The target was bacterial molybdenum cofactor guanylyltransferase.

Target sequence: MDNITSTPRFSALILAGGQSSRMGQDKAQLLLNGQSLLQHMQQLASAAGASELLLSRNQPGYIEDTVPQAGPLAGILAALDHCSSPLLLVLPIDTPLLSSISLQRLLQQAMACNNAAHFEQSPLPCVLPVNAELKALITRQLQQGQRSVKALLAGLNAIAMAAPATELLNTNTPQDWQLCLNLFNNGEHYAKA

Starting nanobody, numbered sequentially: QLQLVESGGGLVQAGGSLRLSCTASGSTGLMGWFRQGPGKEREFVAVINYDGIYTYYVDSVKGRFTISRDNAKNTLYLQMNSLKSEDTAVYYCAANRLLEPDKIYWGKGTRVTVSS

The two are predicted to dock like this:
């Protein structure tokens, strides 16, 4: 069947739990056009070609962190025990405008450089090479009280790629969506053409 | 440079249907429809992400309009059903280039007139 555009084999982890990924409540259940943010991100991971989907939240049926309120690094660490692929794509739930093609380019960059990759404006989404050194680094950073993906990416000297800025917009409500689109409508490109 | 060309506008009776198309000269990321009625400011109608997984509509058109896209043809669609006189407007296609989202391009518009 179609080799999904030479995208390397990867597992996808959606960070859907805890206070560090959202405002302390389960925003993954917020409805957008009759579909939750979690459902949107799951469909996006599938469209990007994920070989498996891992969900990280503190609820039955999901991968649970080993340390409550430990943040996204704890979620990644827990997921590594379940990861069956050499690459792990880590997705937030609050950027539904991401495209599968942007995610595939991150994956290609991480494979080509044999290193982690992310977009310049944000530590998430990111791609992490799955290996013992990653697990050891996360474990050390958590022991030292570091909990952010930004700190992890710095410790890995991760590759930062140019951002698809509109794809990284946080659209938590329909009103935020309309505001963001109005700001782009006032951009110079249309008026100067 | 990305060019967007809308088509499918016309005169239609209230309650009728129209399907608008917008063909892009290259690959697009985020795409959407806006409209400008007589004496009004341009307003958002609908948006769709690259994969077609996420769509969003202004409240006044929910349930009547459907946005869709065909990336193989670089074409955006708007199916408009149950048209009302207040839907009379020039409809504009907007998009950015795939993977280059720092500039929004606009079509020149297609006119929709809904008669009572």
């Amino acid at each position: 069947m179609d080799n999904i555009t030479s995208t390397p084999r990867f597992s996808a982890l959606i960070l859907a739990g805890g206070q560090s990924s959202r405002m302390g409540q389960d925003k993954a259940q917020l409805l957008l056009n009759g579909q939750s943010l979690l459902q949107h991100m799951q469909q996006l991971a599938s469209a990007a070609g994920a070989s498996e989907l891992l969900l990280s939240r503190n609820q039955p049926g999901y991968i649970e962190d080993t340390v409550p309120q430990a943040g996204p690094l704890a979620g990644i660490l827990a997921a590594l025990d379940h990861c069956s692929s050499p690459l792990l794509l880590v997705l937030p739930i609050d950027t539904p405008l991401l495209s599968s093609i942007s995610l595939q380019r991150l994956l290609q960059q991480a494979m080509a450089c044999n290193n982690a990759a992310h977009f310049e404006q944000s530590p998430l989404p990111c791609v992490l090479p799955v290996n013992a050194e990653l697990k050891a680094l996360i474990t050390r950073q958590l022991q030292q009280g570091q909990r952010s993906v930004k700190a992890l990416l710095a410790g890995l000297n991760a590759i930062a790629m140019a951002a698809p800025a509109t794809e990284l917009l946080n659209t938590n409500t329909p009103q935020d969506w309309q505001l963001c689109l109005n700001l782009f409508n006032n951009g110079e490109h249309y008026a100067k053409a | 440079q990305l060019q967007l060309v809308e088509s499918g506008g016309g005169l239609v009776q209230a309650g009728g249907s129209l399907r608008l198309s917008c063909t892009a000269s290259g690959s697009t990321g985020l795409m959407g429809w806006f409209r400008q009625g007589p004496g009004k400011e341009r307003e958002f109608v609908a948006v769709i992400n690259y994969d077609g997984i996420y769509t969003y509509y202004v409240d006044s058109v929910k349930g009547r309009f459907t946005i869709s896209r065909d990336n193989a043809k670089n074409t955006l669609y708007l199916q408009m059903n149950s048209l009302k006189s207040e839907d009379t407007a020039v409809y504009y296609c907007a998009a950015n280039r795939l993977l280059e989202p720092d500039k929004i391009y606009w079509g020149k518009g297609t006119r929709v007139t809904v008669s009572s």

All structures and binding effects here were predicted, not measured, and may be mistaken.

The first candidate, Pro101Ser, was predicted to stabilize the complex and became the reference, the design on which further replacements were made. The proline had rested against target Pro164 and Ala165, whereas serine only grazed Pro164. Binder Ala94 and Trp106 gained contact with target Phe184, so the benefit may have come from freeing the binder loop of a rigid proline.

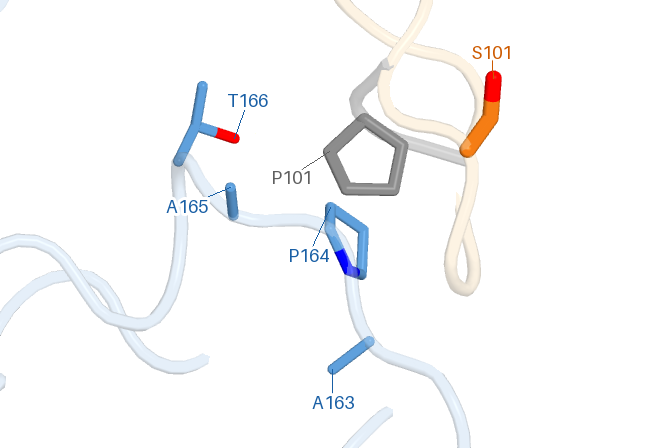
Pro101Ser beside target Pro164 and Ala165, with the old side chain gray, the new one orange and target residues blue. In every panel, a dashed line is a polar contact in that particular model; some don't hold up in repeat predictions, and the text doesn't count them.

Asn49Leu was predicted to destabilize the complex severely. The asparagine had lain against target Leu97 and hydrogen-bonded to the backbone of Leu98, and no reliable pose emerged without it. Leucine is similar in size but its side chain cannot form that bond, which probably explained the loss.

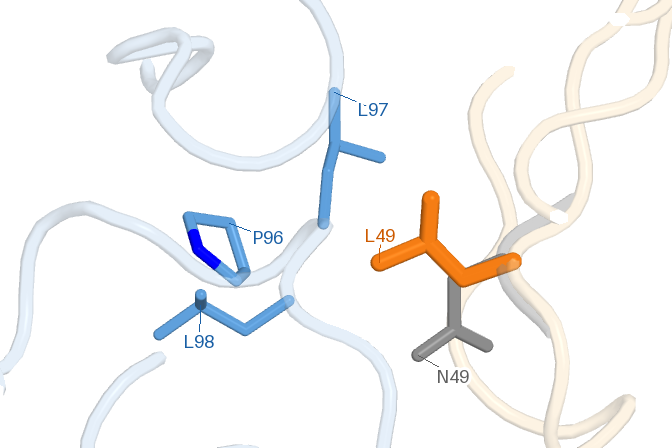
Asn49Leu, overlaid on the reference pose, near target Leu97 and Leu98.

Tyr54Phe left predicted stability essentially unchanged and was not kept. The ring still met target Leu32, Pro96, Leu97 and Trp177, but lost contact with His40 and hydrogen bonding to Thr171. This suggested that hydrophobic packing mattered more here than the hydroxyl.

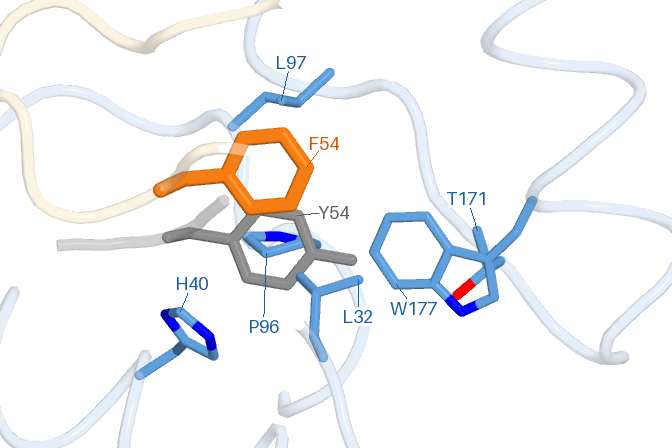
Tyr54Phe among target Leu32, His40, Pro96, Leu97, Thr171 and Trp177.

For Asn49Ala+Ile104Tyr, the prediction was strong destabilization, and the binder could not be placed with confidence. Alanine removed the amide that bonded to target Leu98, while tyrosine added bulk where isoleucine had touched target Phe184 and Gly187. Losing the amide may have been enough, although the two effects were not separated.

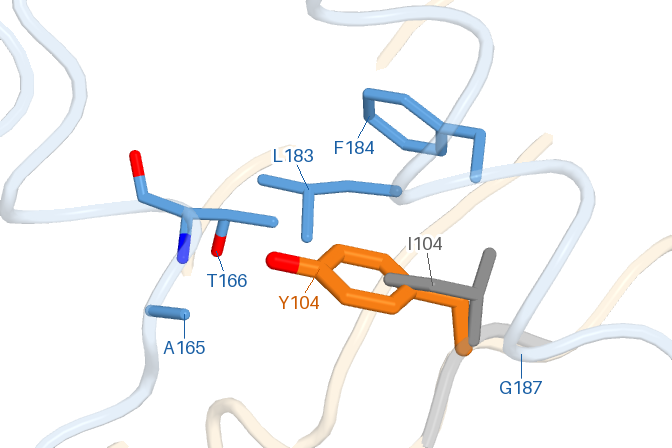
Ile104Tyr, overlaid on the reference pose, near target Phe184 and Gly187.

Glu100Asp was predicted to be neutral, so the reference stood. Glutamate had only brushed target Pro164, and the shorter aspartate found no lasting partner. New contacts from binder Tyr56 and Tyr57 to target Leu32 and Asn33, respectively, brought no evident benefit.

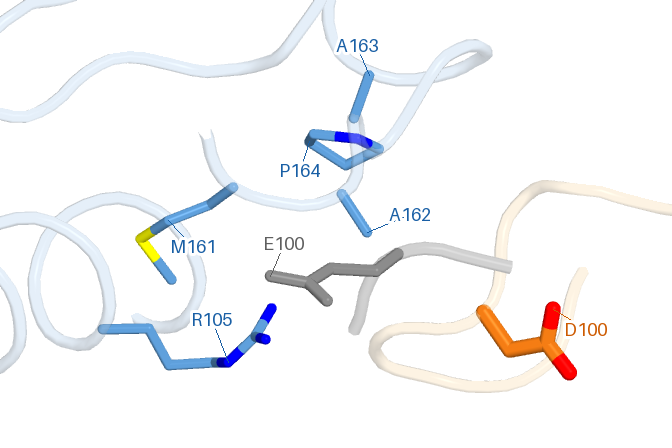
Glu100Asp near target Arg105 and Pro164.

Leu30His+Asp51Gln+Ile53Leu was predicted to destabilize the complex greatly, leaving no dependable pose. In the reference, binder Leu30 had touched target Phe184, binder Ile53 had touched target Gln43, and binder Asp51 had hydrogen-bonded to both the backbone and side chain of target Ser100. A longer, neutral glutamine might have disrupted those bonds, but any of the replacements could have contributed.

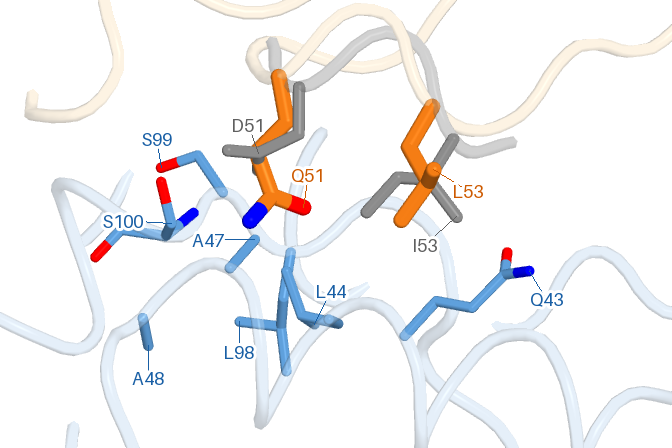
Asp51Gln+Ile53Leu, overlaid on the reference pose, near target Gln43 and Ser100.

Thr55Gln+Tyr56Val+Ser101Asp was predicted to stabilize the complex, and all three replacements were carried forward. The contacts did not show why. Binder position 55 kept its backbone hydrogen bond to target Asn33, valine met target Trp177 as tyrosine had, and the new aspartate made no steady contact.

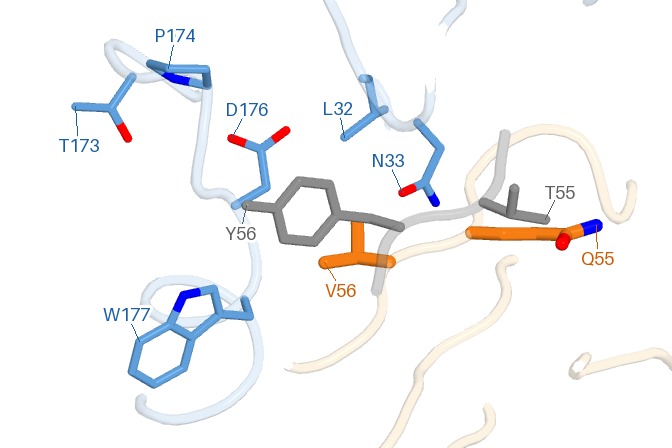
Thr55Gln+Tyr56Val beside target Asn33 and Trp177.

With Ile53Gln, the modelled complex became less stable. Isoleucine had fitted against His40, Gln43 and Leu44 on a target helix, whereas glutamine reached only Gln43. The pose shifted, bringing binder Leu30 onto target Leu97 but breaking the bond from binder Asn49 to target Leu98. This helix face seemed to suit a branched, nonpolar side chain better than a flexible amide.

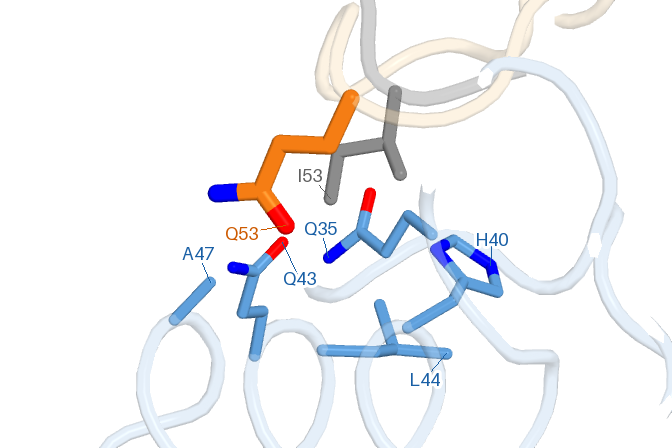
Ile53Gln beside target His40, Gln43 and Leu44.

A large destabilization was predicted for Leu30Ile+Asp51Leu, and its binding position was uncertain. The first replacement preserved the hydrophobic character of a side chain that had touched target Phe184. The second removed the carboxylate that bonded to target Ser100, making it the likelier cause.

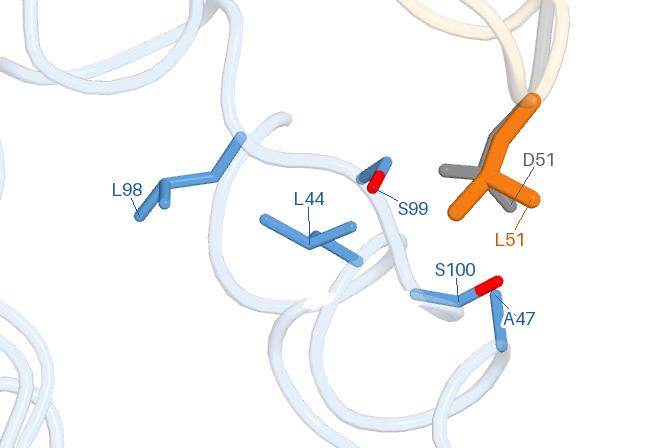
Asp51Leu, overlaid on the reference pose, near target Ser99 and Ser100.

Asn96Thr was predicted to stabilize the complex and entered the reference. Asparagine had hydrogen-bonded to target Thr166, while threonine had no persistent partner, and the pose moved. Binder Leu30, Phe34 and Ala94 left target Phe184. In exchange, binder Leu30 met target Trp177, binder Phe44 met target Pro174, and the backbone of binder Arg42 bonded to target Gln178. The gain may therefore have come from how the whole binder settled.

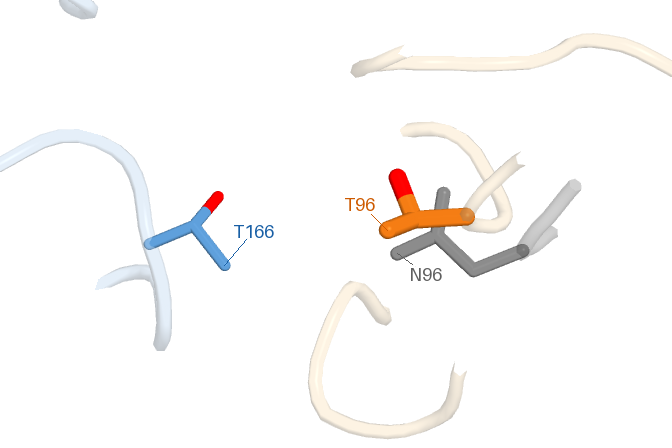
Asn96Thr beside target Thr166.

Ile53Ala+Gln55Thr+Val56Tyr sharply destabilized the predicted complex, and no trustworthy pose remained. Alanine was probably too short to cover target His40, Gln43 and Leu44 as isoleucine had. The other replacements restored starting residues, giving up a glutamine bonded to target Asn33 and a valine lying against target Thr173, Pro174 and Trp177. Their separate effects were unresolved.

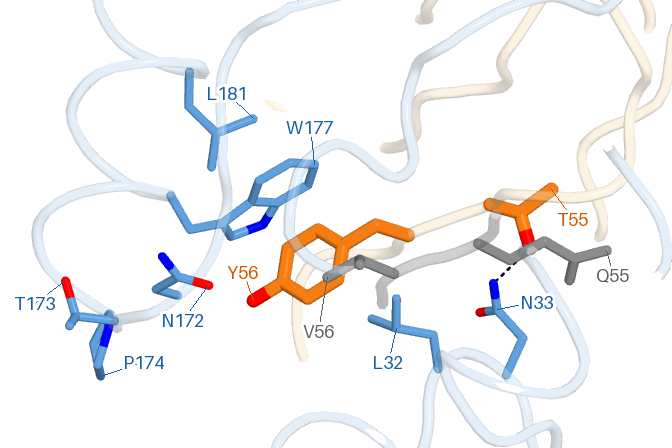
Gln55Thr+Val56Tyr near target Asn33, Thr173, Pro174 and Trp177.

Val47Met+Val56Leu+Asp101Tyr was predicted to destabilize the complex substantially. Methionine kept the contact with target Trp177, but both the new leucine and binder Tyr54 lost theirs, and Tyr54 also left target His40. In the reference, binder Asp101 had come to hydrogen-bond with the backbone of target Ala165 and Thr166 and with the Thr166 side chain. Tyrosine merely leaned on target Ala163 and Pro164. Both the missing bonds and the disturbed packing plausibly contributed.

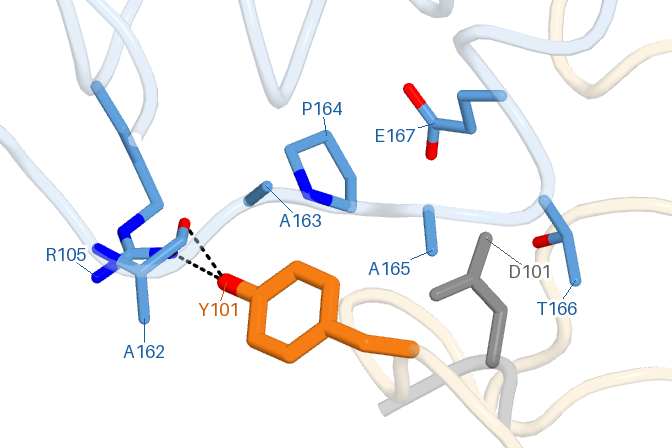
Asp101Tyr beside target Ala163, Pro164, Ala165 and Thr166.

Destabilization was the prediction for Asp102Tyr. Aspartate had lightly touched target Ala165, His189 and Tyr190, and the larger ring established no steady contact in return. Binder Gln55 also lost its packing against target Asn33. Binder Asp101 no longer sat close to the like charge of target Glu167, which should have helped, so the contacts explained the result only partly.

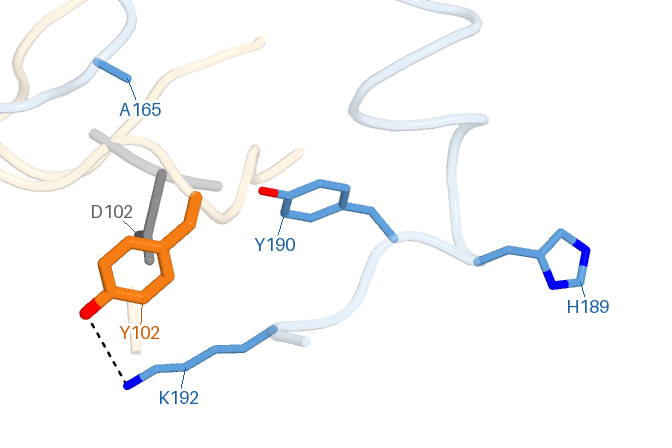
Asp102Tyr near target Ala165, His189 and Tyr190.

Asp51Ser was predicted to destabilize the complex severely, with no convincing placement of the binder. Serine can form hydrogen bonds, but it is shorter than aspartate and uncharged, and probably could not hold both the backbone and hydroxyl of target Ser100. This candidate isolated the importance of binder Asp51, which earlier combinations had only suggested.

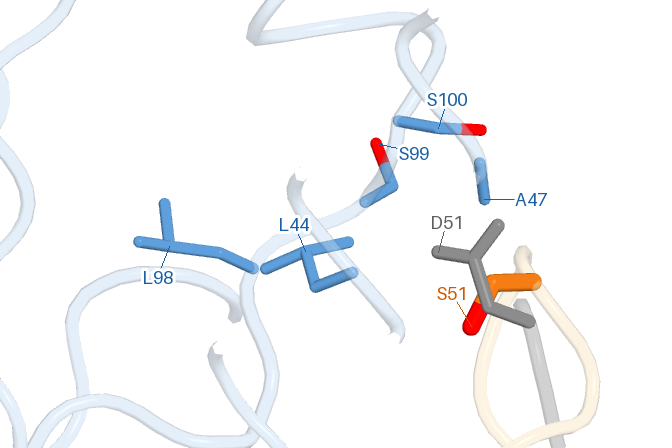
Asp51Ser near target Ser99 and Ser100.

With Val47Ile+Asp51Phe+Asp101Ile, predicted stability fell steeply and the pose was unresolved. Isoleucine modestly enlarged the side chain that had faced target Trp177. More damaging, presumably, was exchanging the aspartates bonded to target Ser100 and Thr166 for side chains incapable of those bonds.

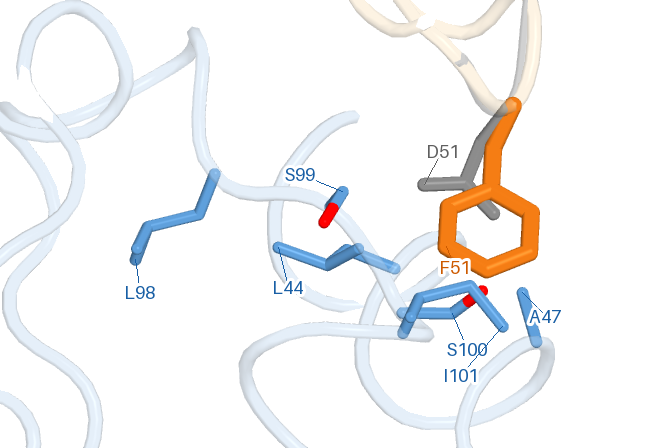
Asp51Phe, overlaid on the reference pose, near target Ser99, Ser100 and Ile101.

Asp51Ser+Tyr54Leu+Asp102Arg was predicted to be strongly destabilizing and gave no reliable pose. It removed the ring lying against target Pro96, Leu97 and Trp177 and reversed a charge near target His189. Because Asp51Ser had been so damaging alone, this candidate said little about the other two replacements.

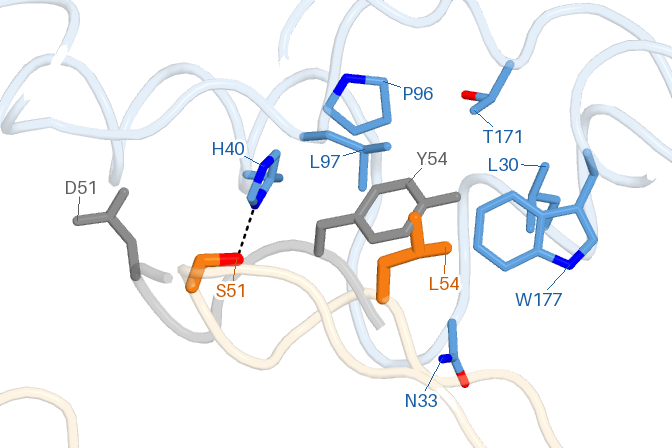
Asp51Ser+Tyr54Leu, with target His40, Pro96, Leu97 and Trp177.

Leu30Val+Val56Tyr was predicted to stabilize the complex and became the reference. Binder position 30 moved from target Trp177 to Leu97, Thr166 and Glu167, while position 56 kept target Trp177 but gave up Thr173 and Pro174. Binder Phe34 regained target Phe184, binder Asn49 regained target Leu97, and the backbone of binder Ile53 bonded to target His40, although bonds to target Gln178 were lost. Val56Tyr had also appeared in a strongly destabilizing combination, so the accompanying replacements evidently mattered, and neither change here could be credited alone.

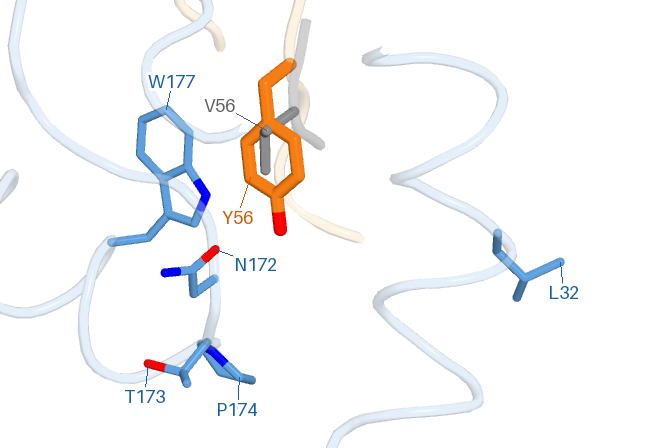
Val56Tyr beside target Thr173, Pro174 and Trp177.

That candidate was the best overall, with a confidently modelled interface and a complex predicted to be far more stable than the starting one. It differed from the start by Leu30Val+Thr55Gln+Asn96Thr+Pro101Asp, position 56 having returned to tyrosine.

Final sequence: QLQLVESGGGLVQAGGSLRLSCTASGSTGVMGWFRQGPGKEREFVAVINYDGIYQYYVDSVKGRFTISRDNAKNTLYLQMNSLKSEDTAVYYCAATRLLEDDKIYWGKGTRVTVSS

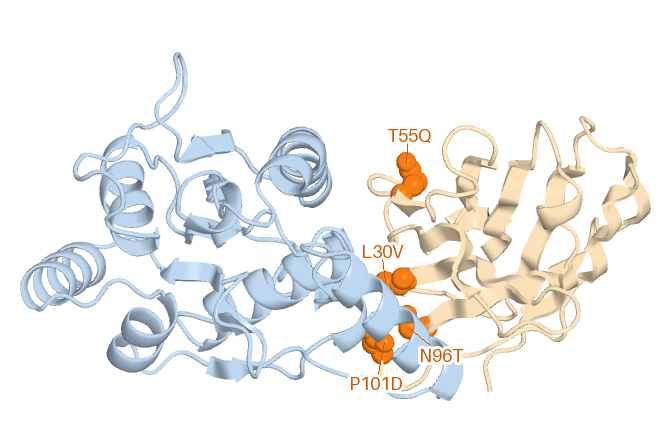
The final complex, with the target pale blue, the binder pale orange and side chains that differ from the start as orange spheres.

Against this target, the predictions favored short polar side chains able to bond to its backbone. Binder Asp51 held target Ser100, binder Asn49 held target Leu98, and every candidate that replaced either fared much worse. Aspartate also appeared to suit binder position 101, where it finally bonded to target Thr166 and Glu167, though that evidence came from combinations.

Around these anchors, the predictions favored hydrophobic packing: isoleucine at binder position 53 against target His40 and Gln43, and an aromatic ring at binder position 54, with or without a hydroxyl, against target Pro96, Leu97 and Trp177. In the best design, binder Phe44, Val47 and Tyr56 also covered target Trp177, while binder Phe34, Ile104 and Trp106 gathered around target Phe184. The compact binder residues Val30 and Thr96 fitted beside target Thr166.

The predictions argued against removing the hydrogen-bonding groups of binder Asn49 or Asp51, even for a similarly sized side chain, and against glutamine at binder position 53, proline at 101 or tyrosine at 102.